Designing an antibody against a bacterial N-acetyltransferase domain-containing protein

Target sequence: MTAVIECRAAQPADGPAYRRYVAECGAAGLPLYQVAQFDPDQWLQDLLAHAAGERLPPDYPPTTTYFALEGEEILATLRLRHGDNPATRQWLGHIGYETRPSRRGEGVARTLLGWLQRHVLSEPVLISCDEANPASLKVIAAAGGQWLDRRYHAGDRCWVNFYQIQPHPARQQGAADSQP

Starting antibody, with heavy and light chains each numbered sequentially: VH: DVQLQESGPSLVKPSQTLSLTCSVTGDSIEWHSWSWIRKFPGNRLEYMGYVDNLGKTNYNPSLKSRISITRDTSKNQYYLDLNSVTTEDTATYYCANMQRFYWGQGTLVTVSA VL: DIVLTQSPATLSVTPGNSVSLSCRASQSVRVYLHWYQQKSHESPRLLIKYLPLRGSGIPSRFRGRGRGTRFRLSINSVETEDFGMYFCQQSESNNYTFGGGTKLEIK

Here is the predicted structure of the unmutated complex.
Amino acid sequence: MTAVIECRAAQPADGPAYRRYVAECGAAGLPLYQVAQFDPDQWLQDLLAHAAGERLPPDYPPTTTYFALEGEEILATLRLRHGDNPATRQWLGHIGYETRPSRRGEGVARTLLGWLQRHVLSEPVLISCDEANPASLKVIAAAGGQWLDRRYHAGDRCWVNFYQIQPHPARQQGAADSQP
Amino acid sequence: DVQLQESGPSLVKPSQTLSLTCSVTGDSIEWHSWSWIRKFPGNRLEYMGYVDNLGKTNYNPSLKSRISITRDTSKNQYYLDLNSVTTEDTATYYCANMQRFYWGQGTLVTVSA
Amino acid sequence: DIVLTQSPATLSVTPGNSVSLSCRASQSVRVYLHWYQQKSHESPRLLIKYLPLRGSGIPSRFRGRGRGTRFRLSINSVETEDFGMYFCQQSESNNYTFGGGTKLEIK
Repeated sequence: MTAVIECRAAQPADGPAYRRYVAECGAAGLPLYQVAQFDPDQWLQDLLAHAAGERLPPDYPPTTTYFALEGEEILATLRLRHGDNPATRQWLGHIGYETRPSRRGEGVARTLLGWLQRHVLSEPVLISCDEANPASLKVIAAAGGQWLDRRYHAGDRCWVNFYQIQPHPARQQGAADSQP
Repeated sequence: DVQLQESGPSLVKPSQTLSLTCSVTGDSIEWHSWSWIRKFPGNRLEYMGYVDNLGKTNYNPSLKSRISITRDTSKNQYYLDLNSVTTEDTATYYCANMQRFYWGQGTLVTVSA
Repeated sequence: DIVLTQSPATLSVTPGNSVSLSCRASQSVRVYLHWYQQKSHESPRLLIKYLPLRGSGIPSRFRGRGRGTRFRLSINSVETEDFGMYFCQQSESNNYTFGGGTKLEIK
């Protein structure tokens, strides 16, 4: 029987799956995971704390991490940043995501973002992407992302493209009218 | 290119307030945290504090009773005030962004009667 | 406070030789350890960030290594421009702390 992709928030029990995911991402050179691979258990505890607004790096808002899972394997991560913050407006956006290198091209990131739109988002949010990232552009397009503008990130000396992502249409109607 | 430049008096008398300005060019200070660090004679570095992108502060506990860090986003500047200085506050003062590793050139402040 | 202890305080070396500088933390700082070089009358220069990543434009002869509370900066084949002070710094806590420094000088 083929395992179903499950999408949900990260949990303390995800330690073993997270170790394997971080090891693969780090070995492939993904920047975030170059750091996380040296202590993935503590990194998982930190990202869980970030959802509660604790142990945040300076200038970062509270952030909830979501996983797309197949069985006991994490296929992708998505970070949803909450609230109003100058960094989200200028360069971070509300959403960041990565796909497990061995599972790229299978629509996992698209599935996770679509799940977020149907089950989590209650208002429009920003997604940002580096100018030269065609895989991310495909995911954003599939989510119905609407181009807003591009903004300069002086620290990284690059332009960052900004898109707006809506809650799913059924959820937008449900959010505005949570009752019949 | 982001540049940081410290300015202020090079000489301050004991018991007075040491006040410094950091002018930032090439980026808006609204988006990041901005720190003050000092280097004493004898090459000891001490983190003093930062102001974050919401205007909230974090101070070294050893300085908490005497330090104030503020910002003015319209001037793209942030400031250090250190109250009740003594000769032990003589140091080179740096403004810095500790997340992006940008440093100003530093300014020597001598506390002397 | 997380205390960083650097050793030795001074290290004399002939150019062309390799050296290793130590930094010990009073508690684990995980990967949030950074190394700076500072020459006379200059600002600190980032060498290594988030152990073991080199800063932009830093030569490969500089390498950061470490585990738990023990960290080292290696400089292979020291060049004359490498003489000066070296500091470790932690950002595990938002109350950043620096080591006391190691002076690298010509033998």

Every structure and binding change described here is a computer prediction, not a laboratory observation.

1. What would you expect W to Q at heavy position 31, with N to W at heavy position 53, to do to binding? Probably weaken it, by the prediction. Neither the starting antibody nor this variant settles into a reliable pose, so contacts cannot explain the difference. The starting antibody remains the template, the best design so far and the base for the next edits.

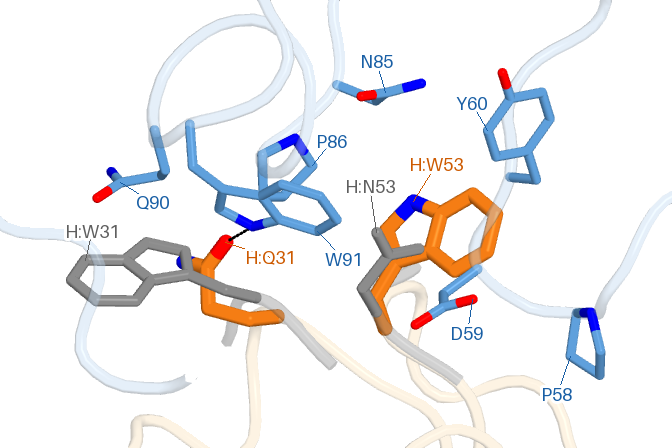
Heavy W31Q and N53W near target D59, N85 and W91, with old side chains in gray, new ones in orange and target residues in blue. In every panel, a dashed line is a polar contact in that particular model; a bond that most other predictions lack is treated as absent in the text.

2. Do H to L at heavy position 32 and N to I at heavy position 53 push the predicted affinity up or down? Down. Both edits replace polar side chains with hydrophobic ones, but the placement stays too uncertain to say what they meet. The template is unchanged.

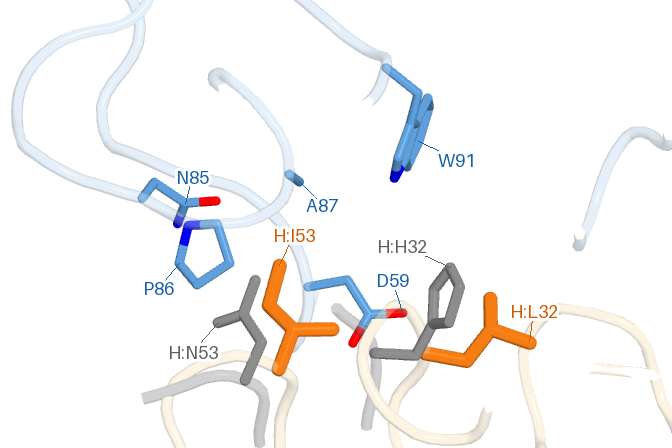
Heavy H32L and N53I with target D59, N85, P86 and W91.

3. Should we expect N to D at heavy position 53, Y to W at light position 32 and L to I at light position 53 to leave binding intact, or change it? Change it, for the worse, in the model. Again there is no trustworthy pose to interpret, and all three edits are dropped.

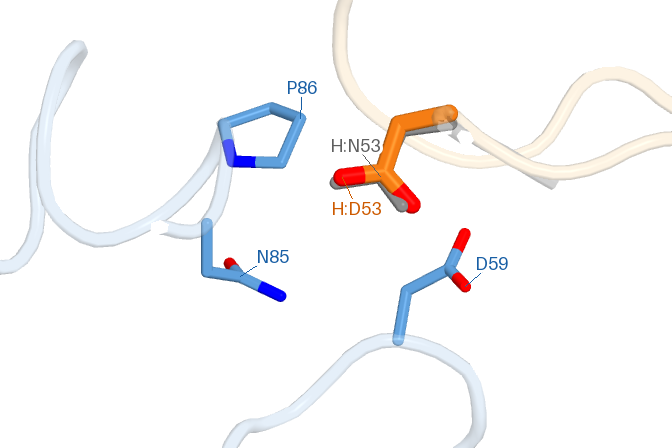
Heavy N53D near target D59, N85 and P86, with the old binder overlaid on the new pose.

4. Does N to R at light position 94 enhance binding? Yes, it is predicted to. A credible pose now appears, with light R94, in CDR-L3, hydrogen bonding to the backbone of target L56. Arginine reaches farther than asparagine and readily donates hydrogen bonds, which may help here, though that hardly explains a whole interface settling. The edit enters the template.

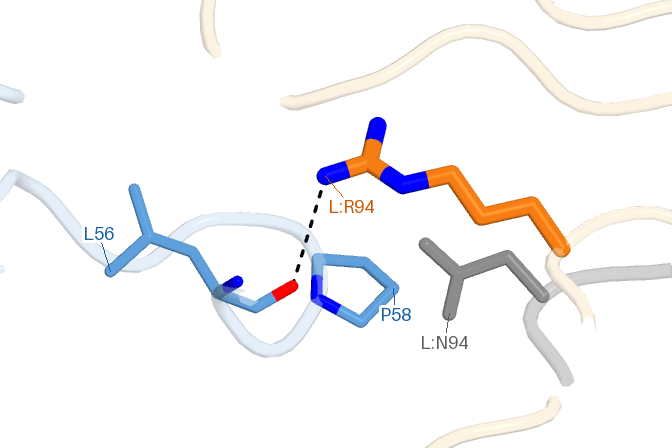
Light N94R beside target L56 and P58.

5. What might L to V at light position 53 and Y to F at light position 96 do to the strength of binding? Weaken it greatly, the model says. In the template, light L53 rests against target Q34, while light Y96 grazes target P58. The edits shorten the first and remove a hydroxyl from the second, and the pose becomes unreliable. Either could be responsible, and neither is kept.

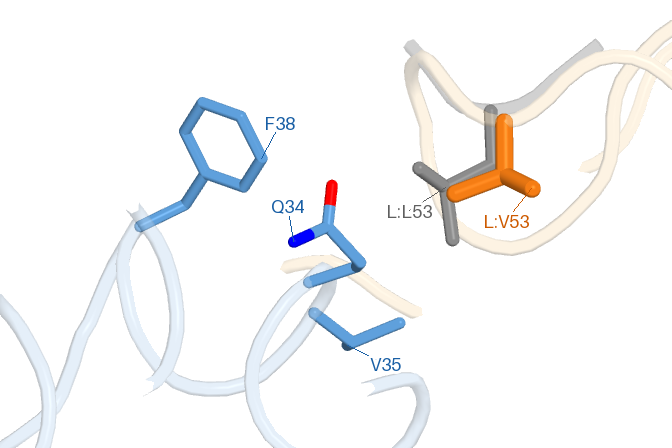
Light L53V with target Q34, V35 and F38.

6. Which way do Q to R at heavy position 99 and L to M at light position 51 move the computed affinity? Sharply down. Heavy Q99, in CDR-H3, lies against target P58, whereas light L51 has no consistent partner. The variant loses its defined pose, so the contacts cannot show which edit does the harm. The template stands.

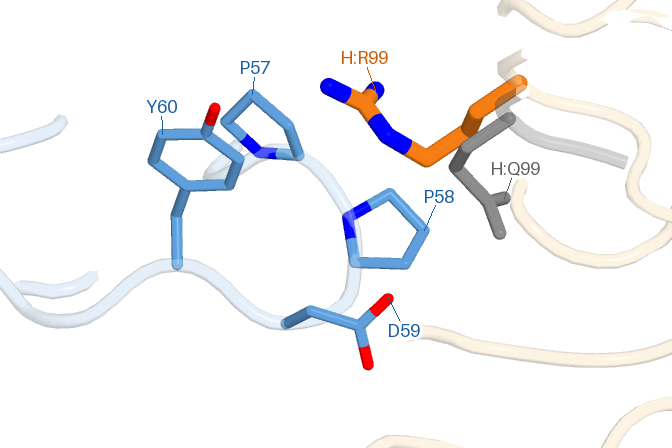
Heavy Q99R beside target P57, P58, D59 and Y60.

7. Would three heavy edits, G to D at position 26, S to T at position 33 and R to F at position 100, preserve binding or change it? Change it, much for the better, by the prediction. Heavy R100, in CDR-H3, gives up a hydrogen bond to target H153 and a salt bridge with target D156. In its place, F100 nestles against target W91, A154 and G155, and its backbone hydrogen bonds to target R157. Nearby, heavy Y102 gains hydrogen bonds to target A154 and R157.

Heavy T33 keeps the serine's bonds to target D59, and heavy D26 makes no lasting contact. Heavy D1 and E30 lose salt bridges, and heavy W31 leaves target P86. Close packing around the ring may outweigh those losses, although this round alone cannot assign credit. All three edits join the template.

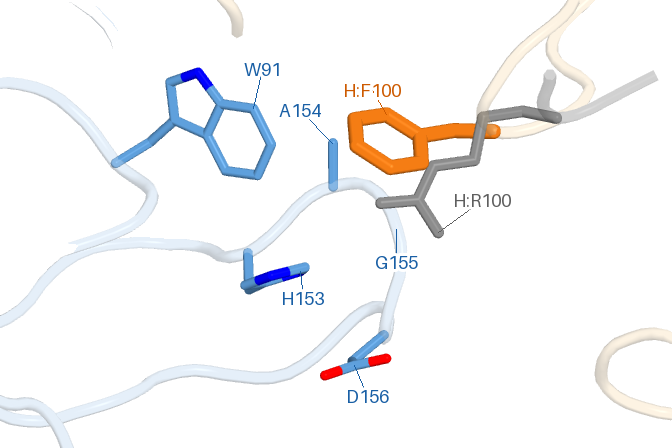
Heavy R100F with target W91, H153, A154, G155 and D156.

8. Does F back to R at heavy position 100, on its own, improve binding? No, predicted binding falls steeply. With the ring gone from target W91, A154 and G155, the antibody no longer holds a dependable pose. This isolates heavy F100 as important to the template, probably because a flat ring fits the patch better than a flexible, charged chain. It stays.

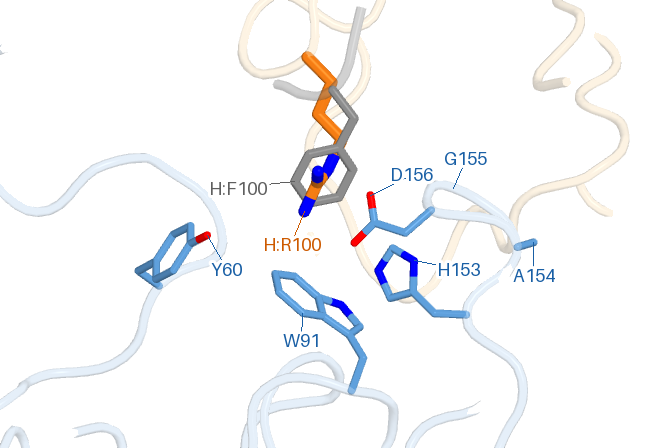
Heavy F100R near target W91, H153, G155 and D156.

9. What do you expect from N to K at heavy position 53 together with R to V at light position 94? Much weaker binding, according to the model. Heavy N53, in CDR-H2, sits against target D59, bonds to it through the backbone and also hydrogen bonds to target N85. Light R94 meets target L56 and P58. After the edits the pose is uncertain, even though lysine might seem a natural partner for an aspartate. Both are discarded.

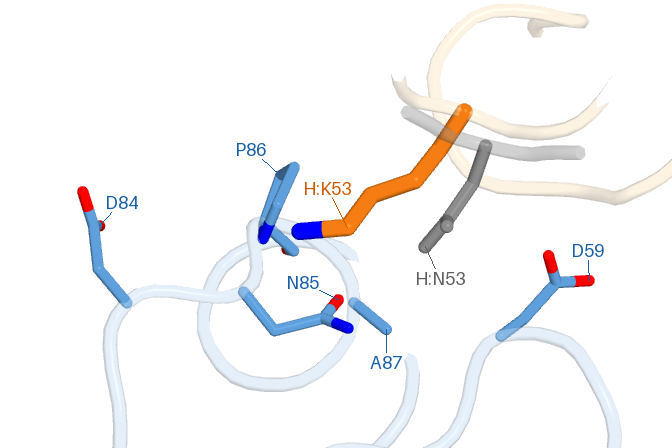
Heavy N53K near target D59, D84 and N85, with the variant overlaid on the earlier design's pose.

10. Do T back to S at heavy position 33 and P to I at light position 52 raise or lower the affinity? They raise it, in the prediction. Heavy S33 bonds to target D59 just as threonine does, since both offer a hydroxyl. In CDR-L2, light P52 touches target F38, and I52 extends that contact to Q34. Heavy F100 also picks up target H153. Fuller hydrophobic coverage of the target helix is a plausible cause, but the edits are not tested apart. Both are carried forward.

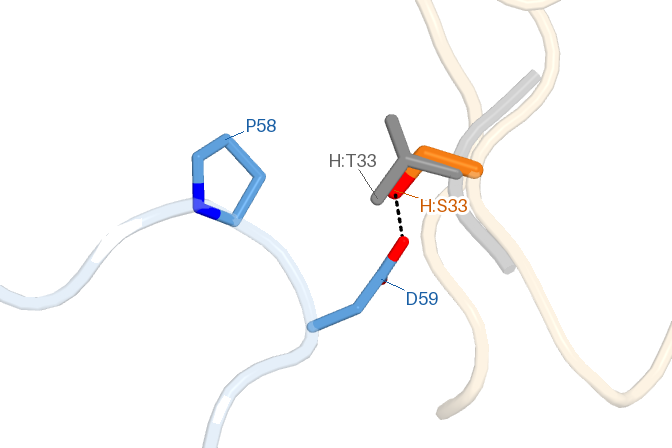
Heavy T33S beside target P58 and D59.

11. Should binding survive Q to R at heavy position 99, F to R at heavy position 100 and L to M at light position 51 unchanged? No, it is modelled to worsen. Heavy R99 leans more firmly on target P58, and light M51 meets target F38 as leucine does. Heavy R100 trades the ring's broad contact for a salt bridge with target D156, while heavy Y102 loses target A154. That trade is the likeliest cost. The template holds.

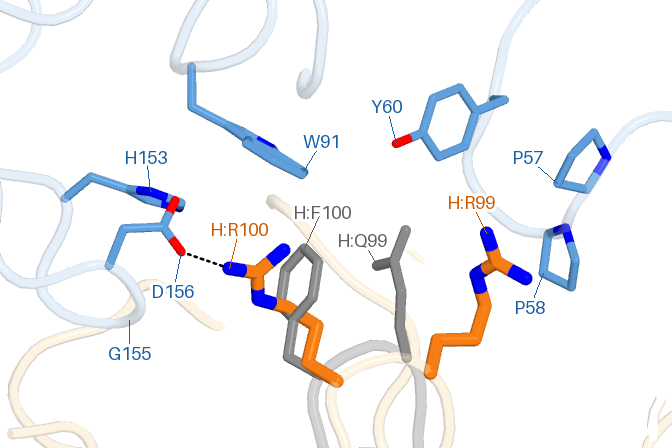
Heavy Q99R and F100R with target P58, W91, H153 and D156.

12. Do three light edits, Y to K at position 50, L to T at position 53 and Y to F at position 96, enhance binding? No, they greatly reduce it in the model. Light K50 still meets target V35, but brings a charge where a ring covered that nonpolar side chain. Light T53 only skims V35, whereas leucine covers both P31 and V35. Light F96 loses the tyrosine's faint touch on target P58. Poorer hydrophobic packing may account for the drop, and none of the edits is kept.

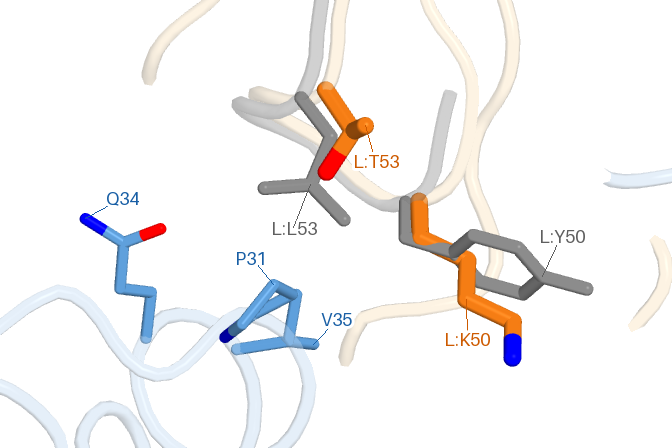
Light Y50K and L53T with target P31, Q34 and V35.

13. What should N to T at heavy position 53, F to L at heavy position 100 and L to V at light position 53 do to binding? Weaken it severely, the prediction says. Heavy T53 gains a side-chain hydrogen bond to target D59 and contact with P86, but loses N85. Heavy L100 keeps target A154 and gains a backbone bond to R157, yet gives up W91, H153 and G155. Light V53 leaves target P31 and scarcely reaches V35. Light R30 also ends up near the like charge of target R55. Smaller side chains seem to leave both patches underfilled, though the blame cannot be divided. The template stays.

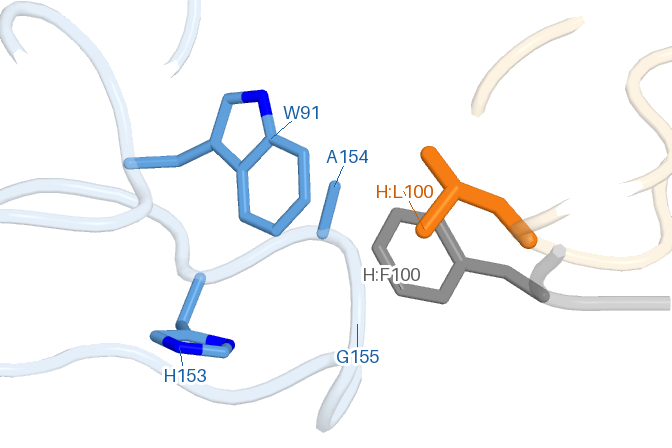
Heavy F100L with target W91, H153, A154 and G155.

14. On the current template, does F to R at heavy position 100 alone move the computed affinity up or down? Down. The arginine forms its salt bridge with target D156, but the ring's contacts with W91, H153, A154 and G155 vanish, and heavy Y102 shifts from target A154 to G155. A charge pair that competes with water apparently cannot repay the lost packing. Phenylalanine is retained.

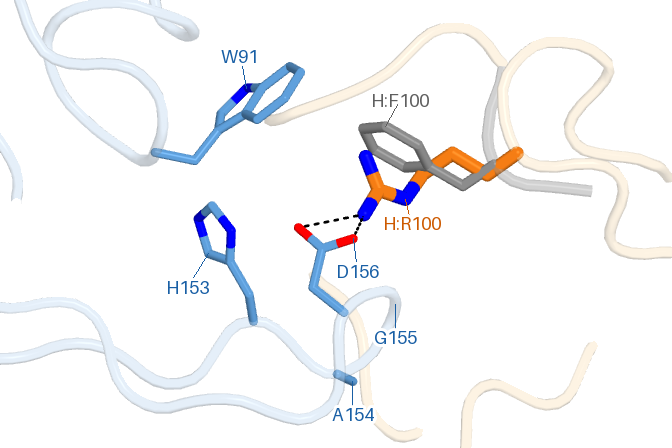
Heavy F100R with target W91, A154, G155 and D156.

15. Would N to L at heavy position 53, F to Q at heavy position 100 and V to Y at light position 31 leave binding intact, or alter it? Leave it about intact, by the prediction. Heavy L53 exchanges hydrogen bonds for packing along target D59, N85, P86 and A87. Heavy Q100 stays against target H153 and G155 and bonds to the G155 backbone, while heavy H32 gains a bond to target W91. Light Y31 keeps target V35, leaves F38, reaches W43 and hydrogen bonds to D46. Gains may be offsetting losses, so no edit is shown to be harmless alone. The template is unchanged.

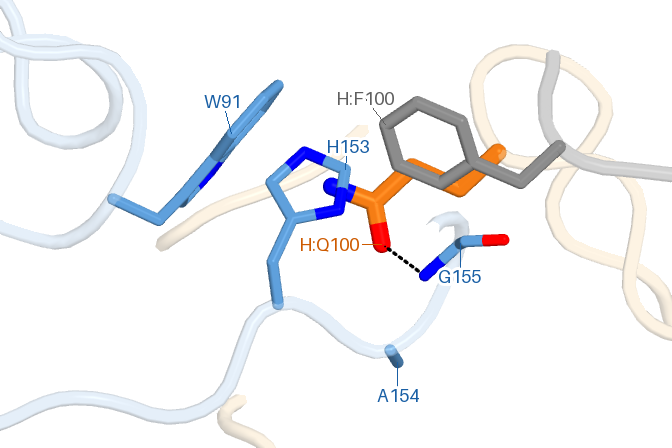
Heavy F100Q with target W91, H153, A154 and G155.

16. Does the variant with Q to R at heavy position 99 and F to R at heavy position 100 bind more tightly? No, it is predicted to bind less well. Heavy R99 presses on target P58, which glutamine only brushes. Heavy R100 again swaps the ring's packing for target D156, and heavy Y102 loses target A154. Since the edit at 100 is costly by itself, the lesson is that R99 does not rescue it. Neither is adopted.

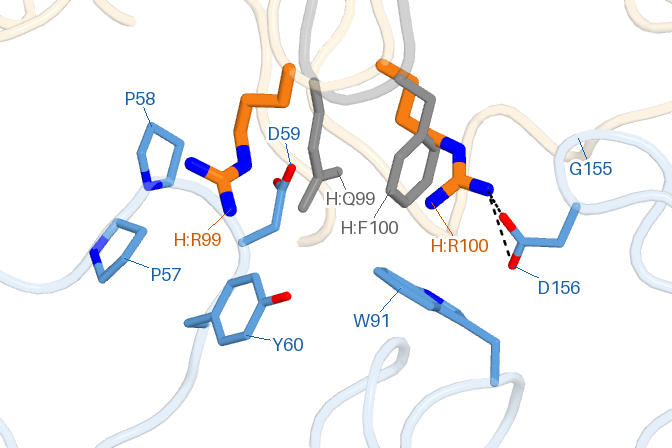
Heavy Q99R and F100R near target P58, W91, G155 and D156.

17. What would you expect R to V at light position 94 to do by itself? Probably nothing much, the model says. Valine cannot make the arginine's hydrogen bond to the target L56 backbone and finds no stable partner, and heavy F100 slips off target H153. The bond seems dispensable now that the rest of the interface is stronger. This also casts suspicion on heavy K53 in round 9, although that template differed. Arginine stays.

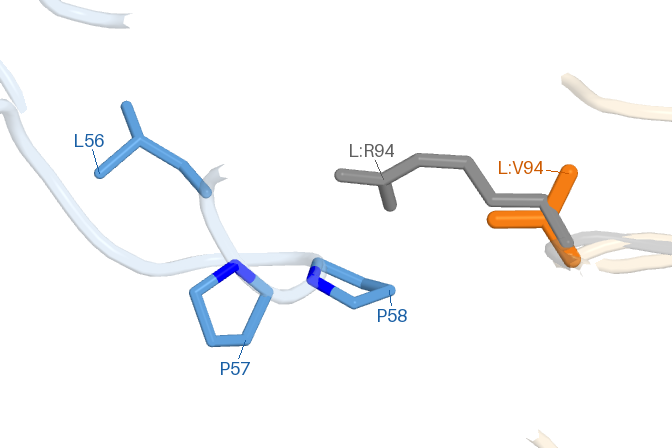
Light R94V beside target L56, P57 and P58.

The best design is the template from round 10, which has a confidently modelled interface and is predicted to bind far better than the start. It carries G to D at heavy position 26, R to F at heavy position 100, P to I at light position 52 and N to R at light position 94.

Final sequence: VH: DVQLQESGPSLVKPSQTLSLTCSVTDDSIEWHSWSWIRKFPGNRLEYMGYVDNLGKTNYNPSLKSRISITRDTSKNQYYLDLNSVTTEDTATYYCANMQFFYWGQGTLVTVSA VL: DIVLTQSPATLSVTPGNSVSLSCRASQSVRVYLHWYQQKSHESPRLLIKYLILRGSGIPSRFRGRGRGTRFRLSINSVETEDFGMYFCQQSESRNYTFGGGTKLEIK

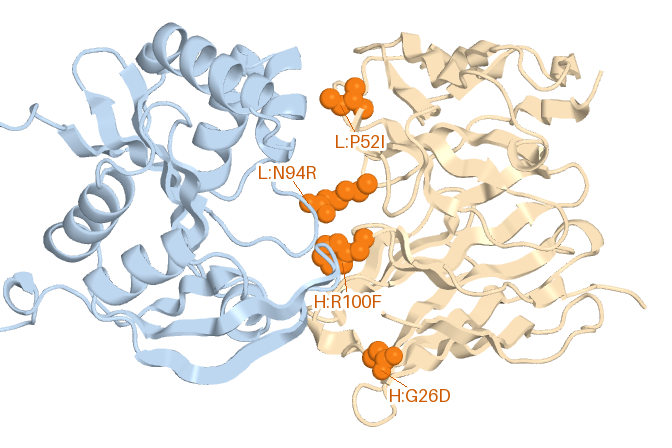
The whole final complex, with the target in pale blue, the binder in pale orange and side chains that differ from the start as orange spheres.

The predictions most clearly favor phenylalanine at heavy 100, lying against target W91 and H153 to G155, with heavy Y102 bonding to target A154 and R157. Heavy W31 and H32 also help cover W91. At target D59 they favor a small hydroxyl side chain at heavy 33, alongside asparagine at heavy 53, which bonds to target N85. Leucine at heavy 53 and glutamine at heavy 100 are tolerated in one combination.

On the target helix from P31 to F38, the favored surface is hydrophobic: light V31, Y50, L51, I52 and L53. Around it, light R30 pairs with target D46 and light R67 bonds to the F38 backbone. Light R94 helps early but later appears replaceable.

The predictions disfavor arginine at heavy 100, despite its salt bridge. On evidence from combined edits only, they also argue against shortening light L53, placing lysine at heavy 53 or light 50, and removing the hydroxyl of light Y96.